# Fitting a nanobody to UPF0102 protein DRR11_12605

How can a binder cover greasy side chains while accommodating the positive charges beside them? That is the problem posed by this site on DRR11_12605, a UPF0102 protein from Gammaproteobacteria, where a partly nonpolar helix lies among arginines and lysine. Nothing here is measured: all structures and binding effects come from computational prediction.

Target, possibly a single domain: MAGNATRQLARRRGHKAELEALKYLKANGLTPVARNFRCRFGEVDHIMCDGNCLVFVEVRYRASSRFVSAAASVDRHKQRKLVQTAASFLSQHAEYRNHNVRFDVLAFDKAPDRQCELQWIKDAFRP

Starting nanobody: QVQLVESGGGLVQTGGSLRLSCAASGRTSSLVSMGWFRQAPGKEREFVSSIVLLFDFEFYANSVKGRFTISRDNAKNTVYLQMNSLKAEDTAVYYCAAEDYNSGGDDNDDDYDYWGQGTQVTVSS

Predicted starting complex, target first:
């Protein structure tokens, strides 16, 4: 199967990025609420609490030398799905109804060497 | 379970304005979003605008951005589309649509669960 190894490598890189994002967010004082929450509209990688703010985090991994920023890579279709997914989460979890809501992007861009560059874009898209 | 009724369509000259309304009735608490689609003669139905009701988060097609504004009145379960600077290309039947929290198990990007009957918008020169 000629493409299988490439697909598996991409999945492993995405999974690693999600795990690194979680560690980074916890190290920065956020507490986990849920991982990989799914509904009919899509999924969100991490839901975290930052004080009285519920933070919906989209993790992006880019193995690219392009100039495009991580924020520019989250298109309006993906934004709509993430916002609908957050609405679904809150419909099921009344305990967070008094929290402020925020949408963050954590982007991992791989440099030509072995180090990934991390960018945390807080409040990446607002209502 | 949810009915959608559009109003506000009509005939208007290029550069003019119209305001469409969509009143929702029934089990409206089950709705996650409402929006507008349009279909011109001989063309496929296309997305115009939507709003995620919990957050009032607005989305627009590129062809209408800056000219159309979606809004809502939560007390009346009504969504509006303010259409300014109208062009001949905006001539179409406009449909209100809504998405339910509880339908489907899979992501279905363009499927809305409820549809109105449509209201005609005609822009003449």

Numbering is sequential along each chain, not by an antibody scheme. Initially, the binder's CDR2 loop covers the target's nonpolar patch around Val83 and Ala87, while CDR3 reaches target Arg40, Arg80 and Lys81. Each round mutates the current lead, the best binder so far.

## Round 1: F57W + Y101F

Does F57W + Y101F strengthen the binder's hold?

Result: Yes, predicted binding improves, and both mutations carry forward. In CDR2, Trp57 keeps phenylalanine's contacts with target Val83, Phe125, Arg126 and Pro127, and its larger ring also reaches target Phe103. In CDR3, Phe101 lies against target Ala87, Ser88 and Ser91, as tyrosine did. Broader nonpolar coverage may help, but neither mutation is tested alone.

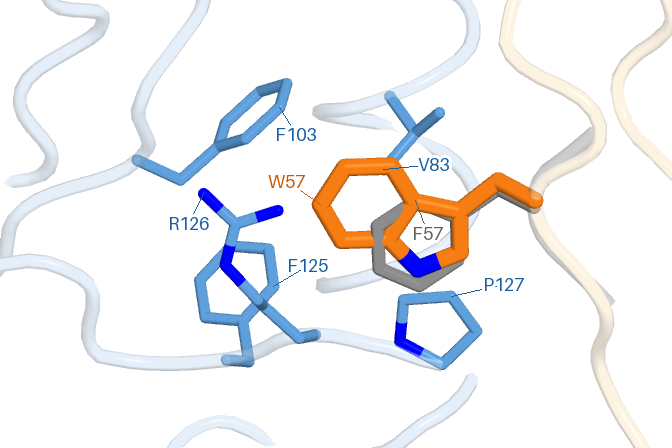
F57W beside target Val83, Phe103, Phe125, Arg126 and Pro127, with the old side chain gray, the new orange and target residues blue. Only one of the repeated predictions is pictured each time, with dashes for its possible hydrogen bonds; the text follows the consensus of the predictions, so the two can differ.

## Round 2: V32H + F55L + N108S

If V32H + F55L + N108S were made, would binding suffer?

Result: Yes, severely, according to the prediction. The binder can no longer be placed reliably. In the current lead, CDR1's Val32 touches target Phe41 and Gln84, Phe55 covers the nonpolar patch, and Asn108 shares a backbone hydrogen bond with target Arg40. Any of the three changes could be responsible.

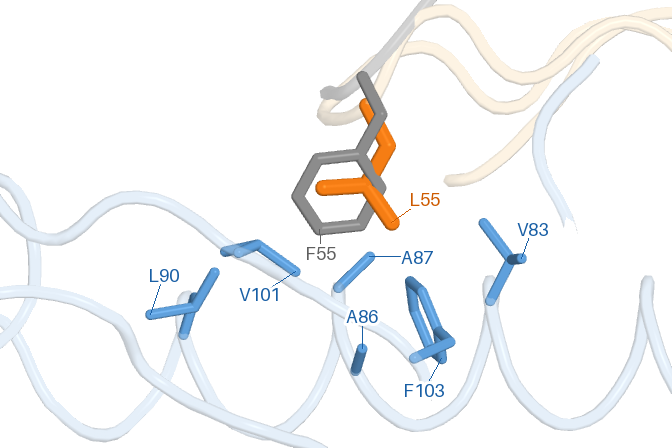
F55L superimposed on the earlier pose, near target Val83, Ala87, Leu90 and Val101.

## Round 3: W57F + S103E

Does W57F + S103E do anything to binding?

Result: Yes, it weakens predicted binding. Phe57 lacks tryptophan's contacts with target Arg126 and Pro127. In CDR3, Glu103 keeps serine's backbone hydrogen bond to target Arg40, but binder Asp110 loses its salt bridge to target Lys81. Either loss could matter.

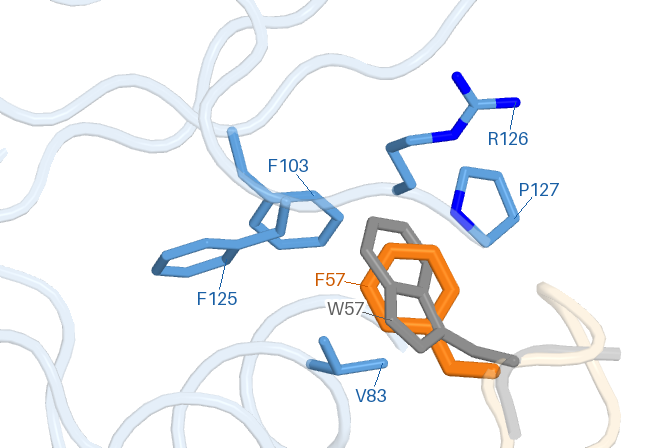
W57F beside target Val83, Phe103, Phe125, Arg126 and Pro127.

## Round 4: S103F + D110P

Is S103F + D110P beneficial, detrimental or neutral?

Result: Detrimental, as modelled. The binder's new Phe103 retains the backbone bond to target Arg40, but Pro110 cannot replace aspartate's salt bridge to target Lys81. Backbone bonds from binder Asp109 and Asp111 also vanish, suggesting a disturbed CDR3.

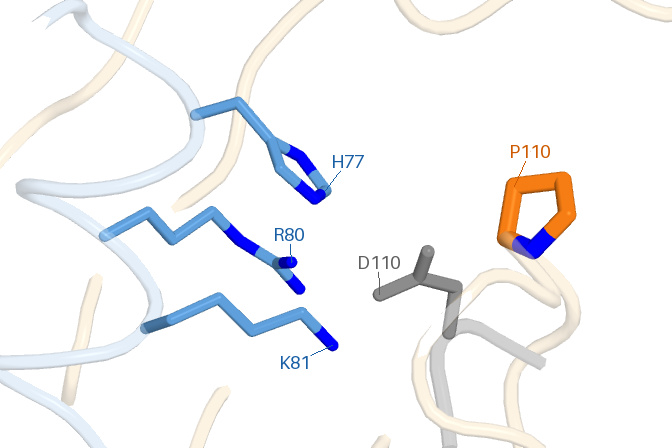
D110P near target His77, Arg80 and Lys81.

## Round 5: F59L + E99D

Does F59L + E99D leave binding unchanged?

Result: No, predicted binding falls sharply, with no dependable pose. CDR2's Phe59 rests on target Gln79, Arg80 and Val83. CDR3's Glu99 touches target Phe41, pairs with Arg80 and hydrogen-bonds to Gln84. Both replacements are smaller and may fall short of these partners.

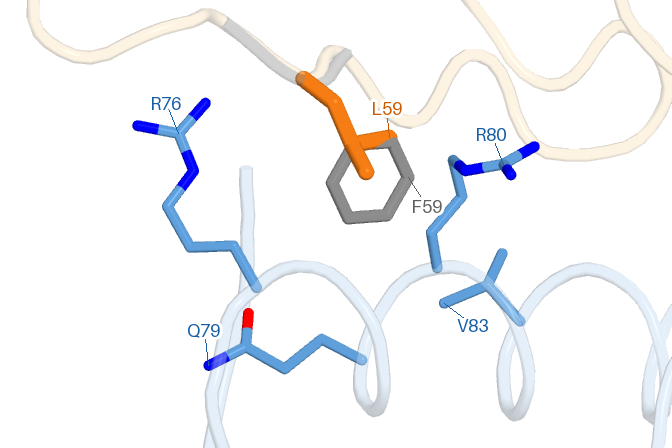
F59L superimposed on the earlier pose, near target Arg76, Gln79, Arg80 and Val83.

## Round 6: F59R + E99S

What is the expected outcome of F59R + E99S?

Result: Probably much diminished binding, again without a trustworthy pose. Arginine would put positive charge near target Arg76 and Arg80, while serine gives up glutamate's reach and charge. The two effects cannot be separated.

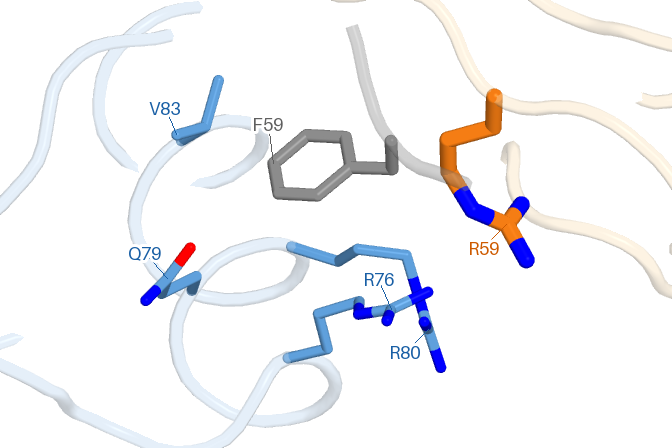
F59R near target Arg76, Gln79, Arg80 and Val83.

## Round 7: F55V + F101Y

Does F55V + F101Y tighten the binder's grip?

Result: No, predicted binding is far weaker and the pose uncertain. The starting binder accommodates Tyr101, so suspicion falls on Val55, perhaps too short to reach target Leu90 and Val101 as phenylalanine does. That remains an inference.

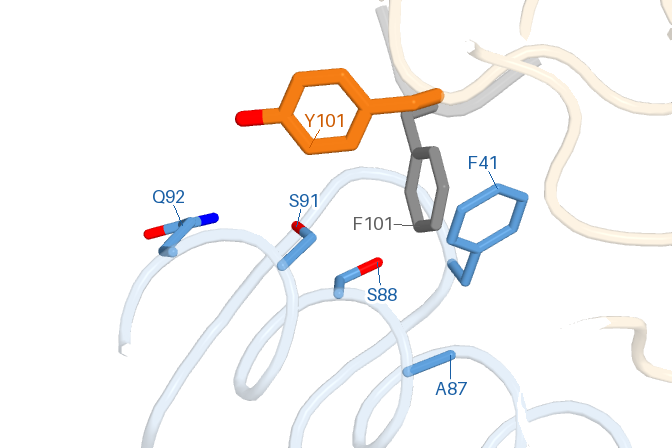
F101Y superimposed on the earlier pose, near target Phe41, Ala87, Ser88, Ser91 and Gln92.

## Round 8: S103G

If S103G were made, would binding suffer?

Result: No, predicted binding improves, and this becomes the current lead. The contacts do not explain why: serine's backbone bond to target Arg40 fades to a glancing touch. Glycine may let CDR3 adopt a more comfortable shape.

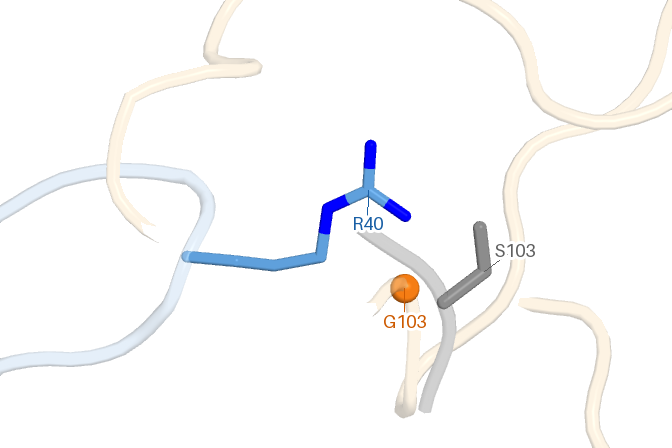
S103G near target Arg40.

## Round 9: D111E

Does D111E affect binding at all?

Result: Not really; it is predicted to be neutral and is not kept. Either acid at this CDR3 position only grazes target Arg40, so the added length apparently gains nothing.

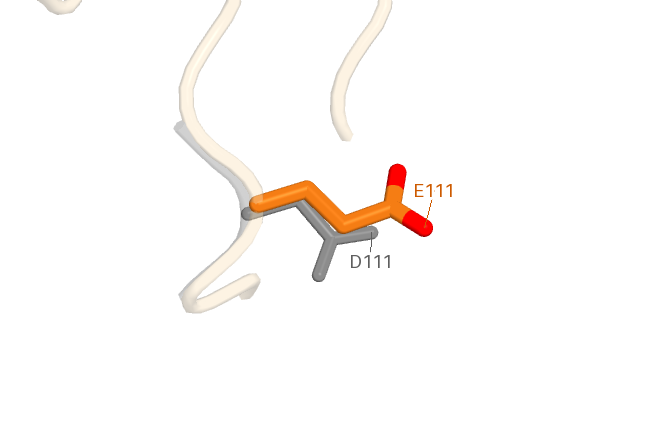
D111E, with no target residue close enough to draw.

## Round 10: V52T + F101I + N108I

Which label fits V52T + F101I + N108I: beneficial, detrimental or neutral?

Result: Strongly detrimental in the model, which finds no convincing pose. Thr52 would bring a hydroxyl to CDR2's nonpolar contact with target Val83, and Ile101 removes a flat ring from the target helix. Binder Asn108 has no stable contact to lose, though isoleucine could alter the loop. The cause is unresolved.

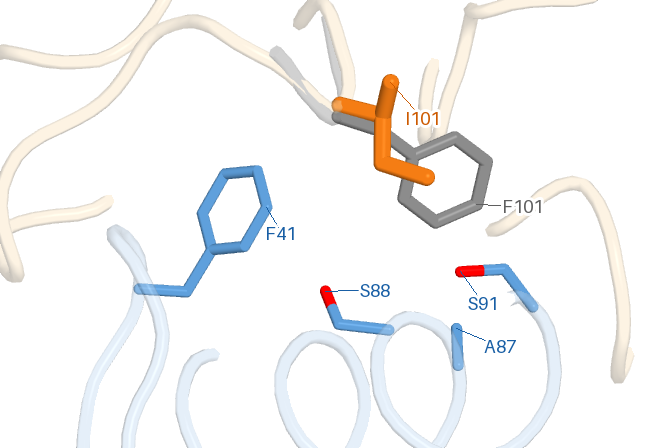
F101I superimposed on the earlier pose, near target Phe41, Ala87, Ser88 and Ser91.

## Round 11: N102E

Does N102E leave binding unchanged?

Result: Yes, predicted binding is about the same, and the current lead stays. In CDR3, Asn102 has no lasting target contact, and glutamate merely brushes target Arg40 without forming a salt bridge.

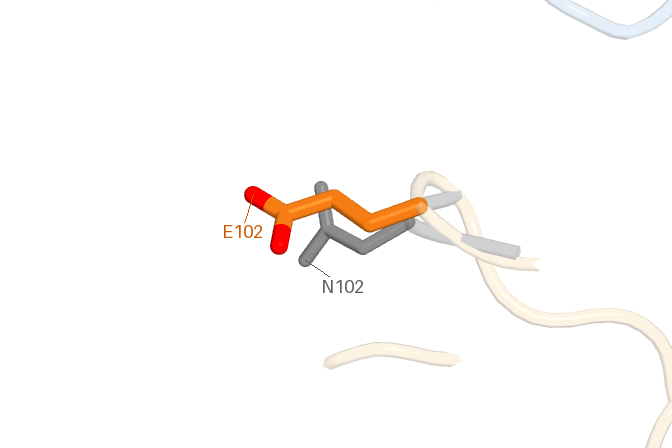
N102E, with no target residue near enough to show.

## Round 12: F55L + D100A + N102E

What should we expect from F55L + D100A + N102E?

Result: Probably improved binding; all three carry forward. Leu55 keeps target Ala87, Leu90 and Val101 but releases Val83 and Ala86. CDR3's Ala100 preserves aspartate's backbone bond to target Arg40, which Glu102 only skims. N102E alone is neutral, hinting at the other two, but the contacts do not explain the gain. Evidently F55L need not cause the collapse seen in round 2.

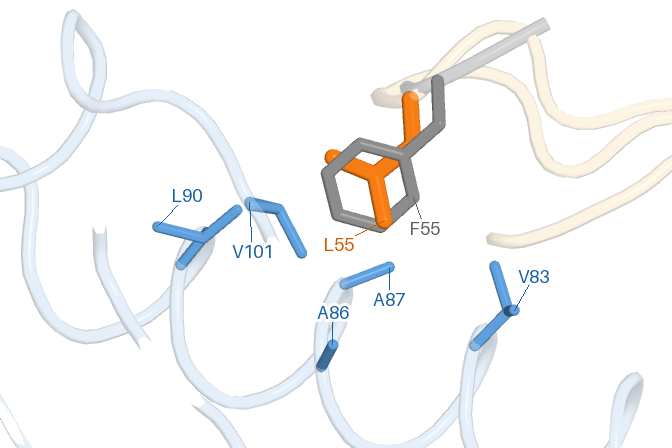
F55L beside target Val83, Ala86, Ala87, Leu90 and Val101.

## Round 13: S50P

Does S50P strengthen binding?

Result: No, predicted binding drops steeply, leaving no reliable pose. Ser50, at the base of CDR2, scarcely meets target Arg80. Proline constrains the backbone and removes its amide hydrogen, so the damage plausibly lies in the nanobody's own shape.

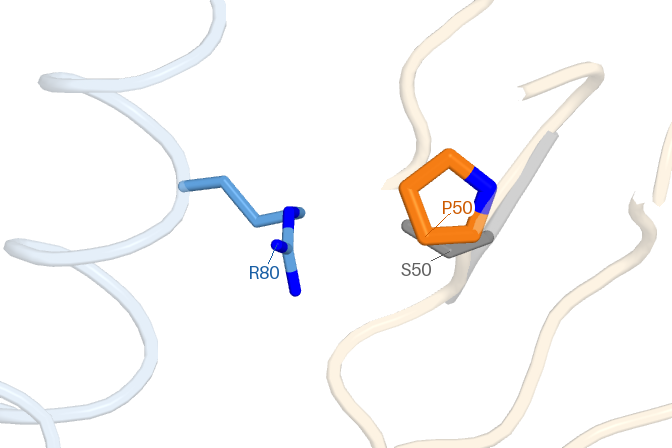
S50P superimposed on the earlier pose, near target Arg80.

## Round 14: F59D + D109T

Would binding suffer with F59D + D109T?

Result: Yes, greatly, and the modelled binder shifts position. Asp59 pairs with target Arg12, abandoning phenylalanine's contacts with Gln79, Arg80 and Val83. Binder Thr109 loses aspartate's hydrogen bond to target His77. A new salt bridge apparently cannot replace the original interface.

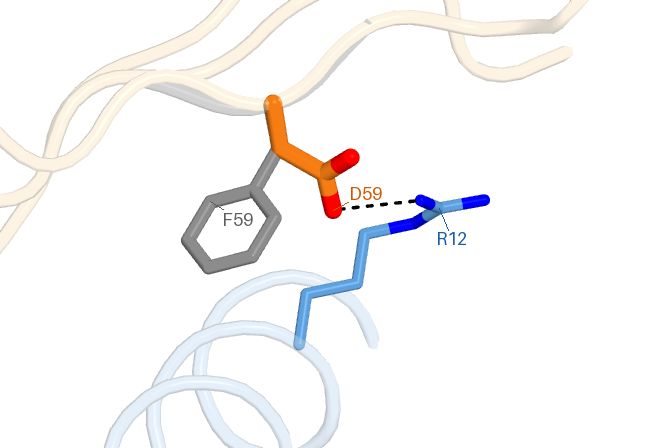
F59D near target Arg12, with the old binder superimposed on the new pose.

## Round 15: L54N + Y112F

Does L54N + Y112F do anything to binding?

Result: Yes, predicted binding weakens greatly and the pose changes. CDR2's Leu54 covers target Ala87, Leu90 and Ser91, whereas Asn54 bonds to the backbone of target Asp109 and Ala111. CDR3's Phe112 lacks the hydrogen bond that tyrosine makes to target Arg80 and lands on Thr6 and Leu9. Either mutation could dislodge the binder.

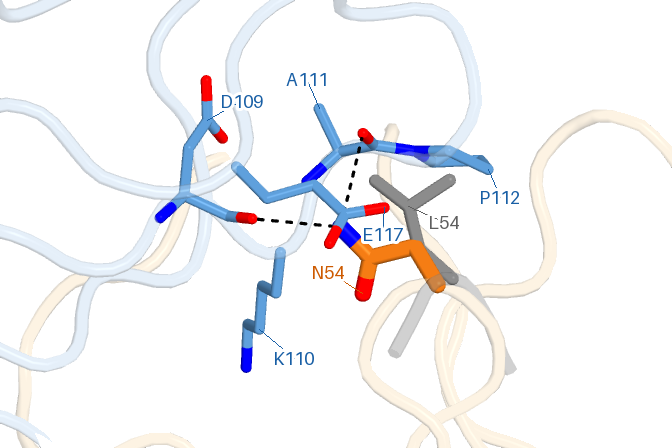
L54N near target Asp109, Lys110 and Ala111, with the old binder superimposed on the new pose.

## Round 16: A100Q

Is A100Q beneficial, detrimental or neutral?

Result: Detrimental, by prediction. The backbone bond to target Arg40 survives, but binder Val32 loses touch with target Gln84. Glutamine adds no contact, and its bulk may nudge neighboring loops.

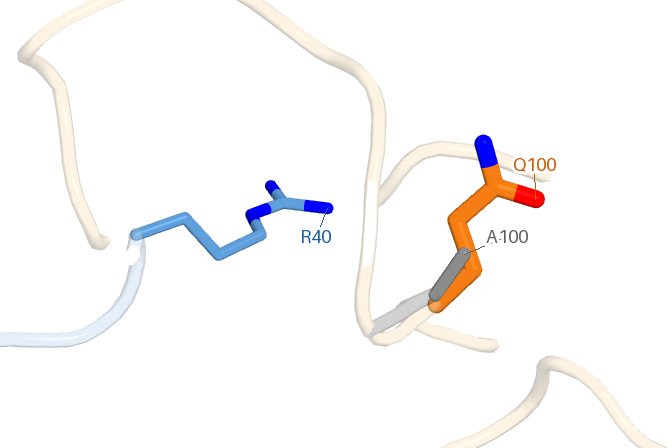
A100Q near target Arg40.

## Round 17: S50V + A100N + G103L

Does S50V + A100N + G103L leave binding as it is?

Result: No, predicted binding goes down, although binder Val50 now rests on target Arg80 and Val52 gains target Gln84. Asn100 keeps the backbone bond to target Arg40, while Leu103 loses glycine's faint contact. Rounds 8 and 16 suggest that enlarging these two CDR3 residues is the cost.

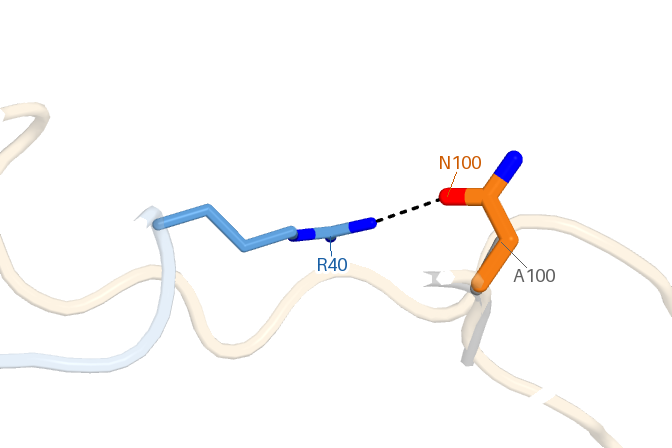
A100N near target Arg40.

## Round 18: V32N + E99I

What is the expected outcome of V32N + E99I?

Result: Probably improved binding, and both are kept. Asn32 retains valine's contacts with target Phe41 and Gln84, adding a hydrogen bond to Gln84's backbone. Ile99 trades glutamate's bonds to target Arg80 and Gln84 for packing against Arg40 and Phe41. Binder Glu102 and Gly103 gain backbone bonds to Arg40, while Tyr112 loses its bond to Arg80. Credit cannot be divided, but the salt bridge from position 99 is dispensable here.

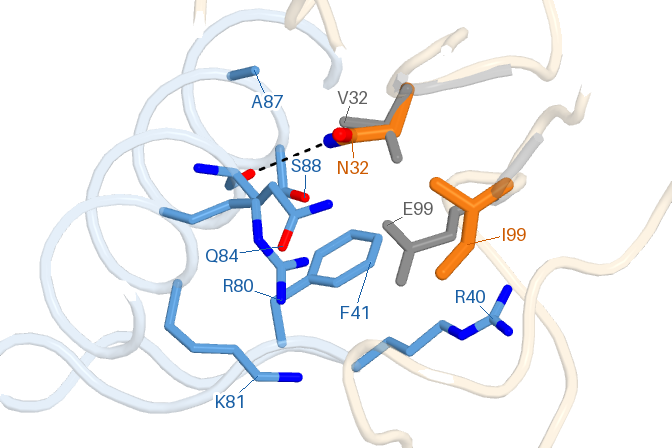
V32N + E99I among target Arg40, Phe41, Arg80 and Gln84.

## What this target wants

The best design overall carries V32N + F55L + F57W + E99I + D100A + Y101F + N102E + S103G. It is predicted to bind far better than the start, with a confidently modelled interface.

Final nanobody: QVQLVESGGGLVQTGGSLRLSCAASGRTSSLNSMGWFRQAPGKEREFVSSIVLLLDWEFYANSVKGRFTISRDNAKNTVYLQMNSLKAEDTAVYYCAAIAFEGGGDDNDDDYDYWGQGTQVTVSS

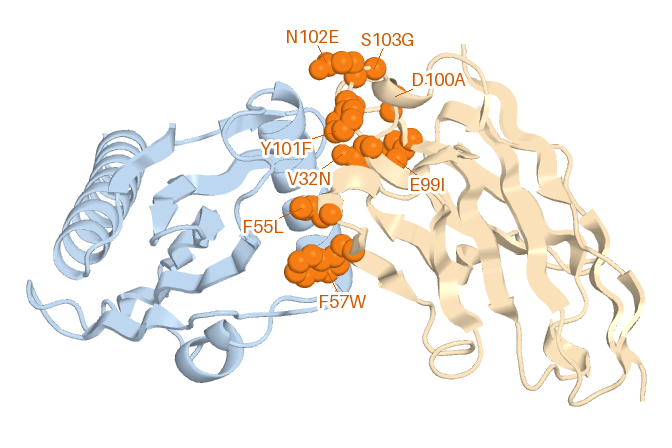
The final complex, with the target pale blue, the binder pale orange and side chains changed from the start as orange spheres.

The predictions favor a nonpolar CDR2: Val52, Leu54 and Leu55 over the target's patch from Val83 to Leu90, a broad Trp57 reaching target Phe103 and Phe125, and aromatic Phe59 against target Gln79 and Arg80. Binder Phe101 covers the helix, while Ile99 and hydrogen-bonding Asn32 meet target Phe41.

Near target Arg40, they favor backbone hydrogen bonds and small residues at binder positions 100 and 103. Acids suit places where they actually pair: binder Asp109 with target Arg80 and Lys81, and binder Asp113 with target Arg40.

They disfavor proline at binder position 50 and glutamine at 100. Replacing Phe59, shortening position 55 to valine, or making 52 or 54 polar also looks risky, though each is tested only alongside other mutations.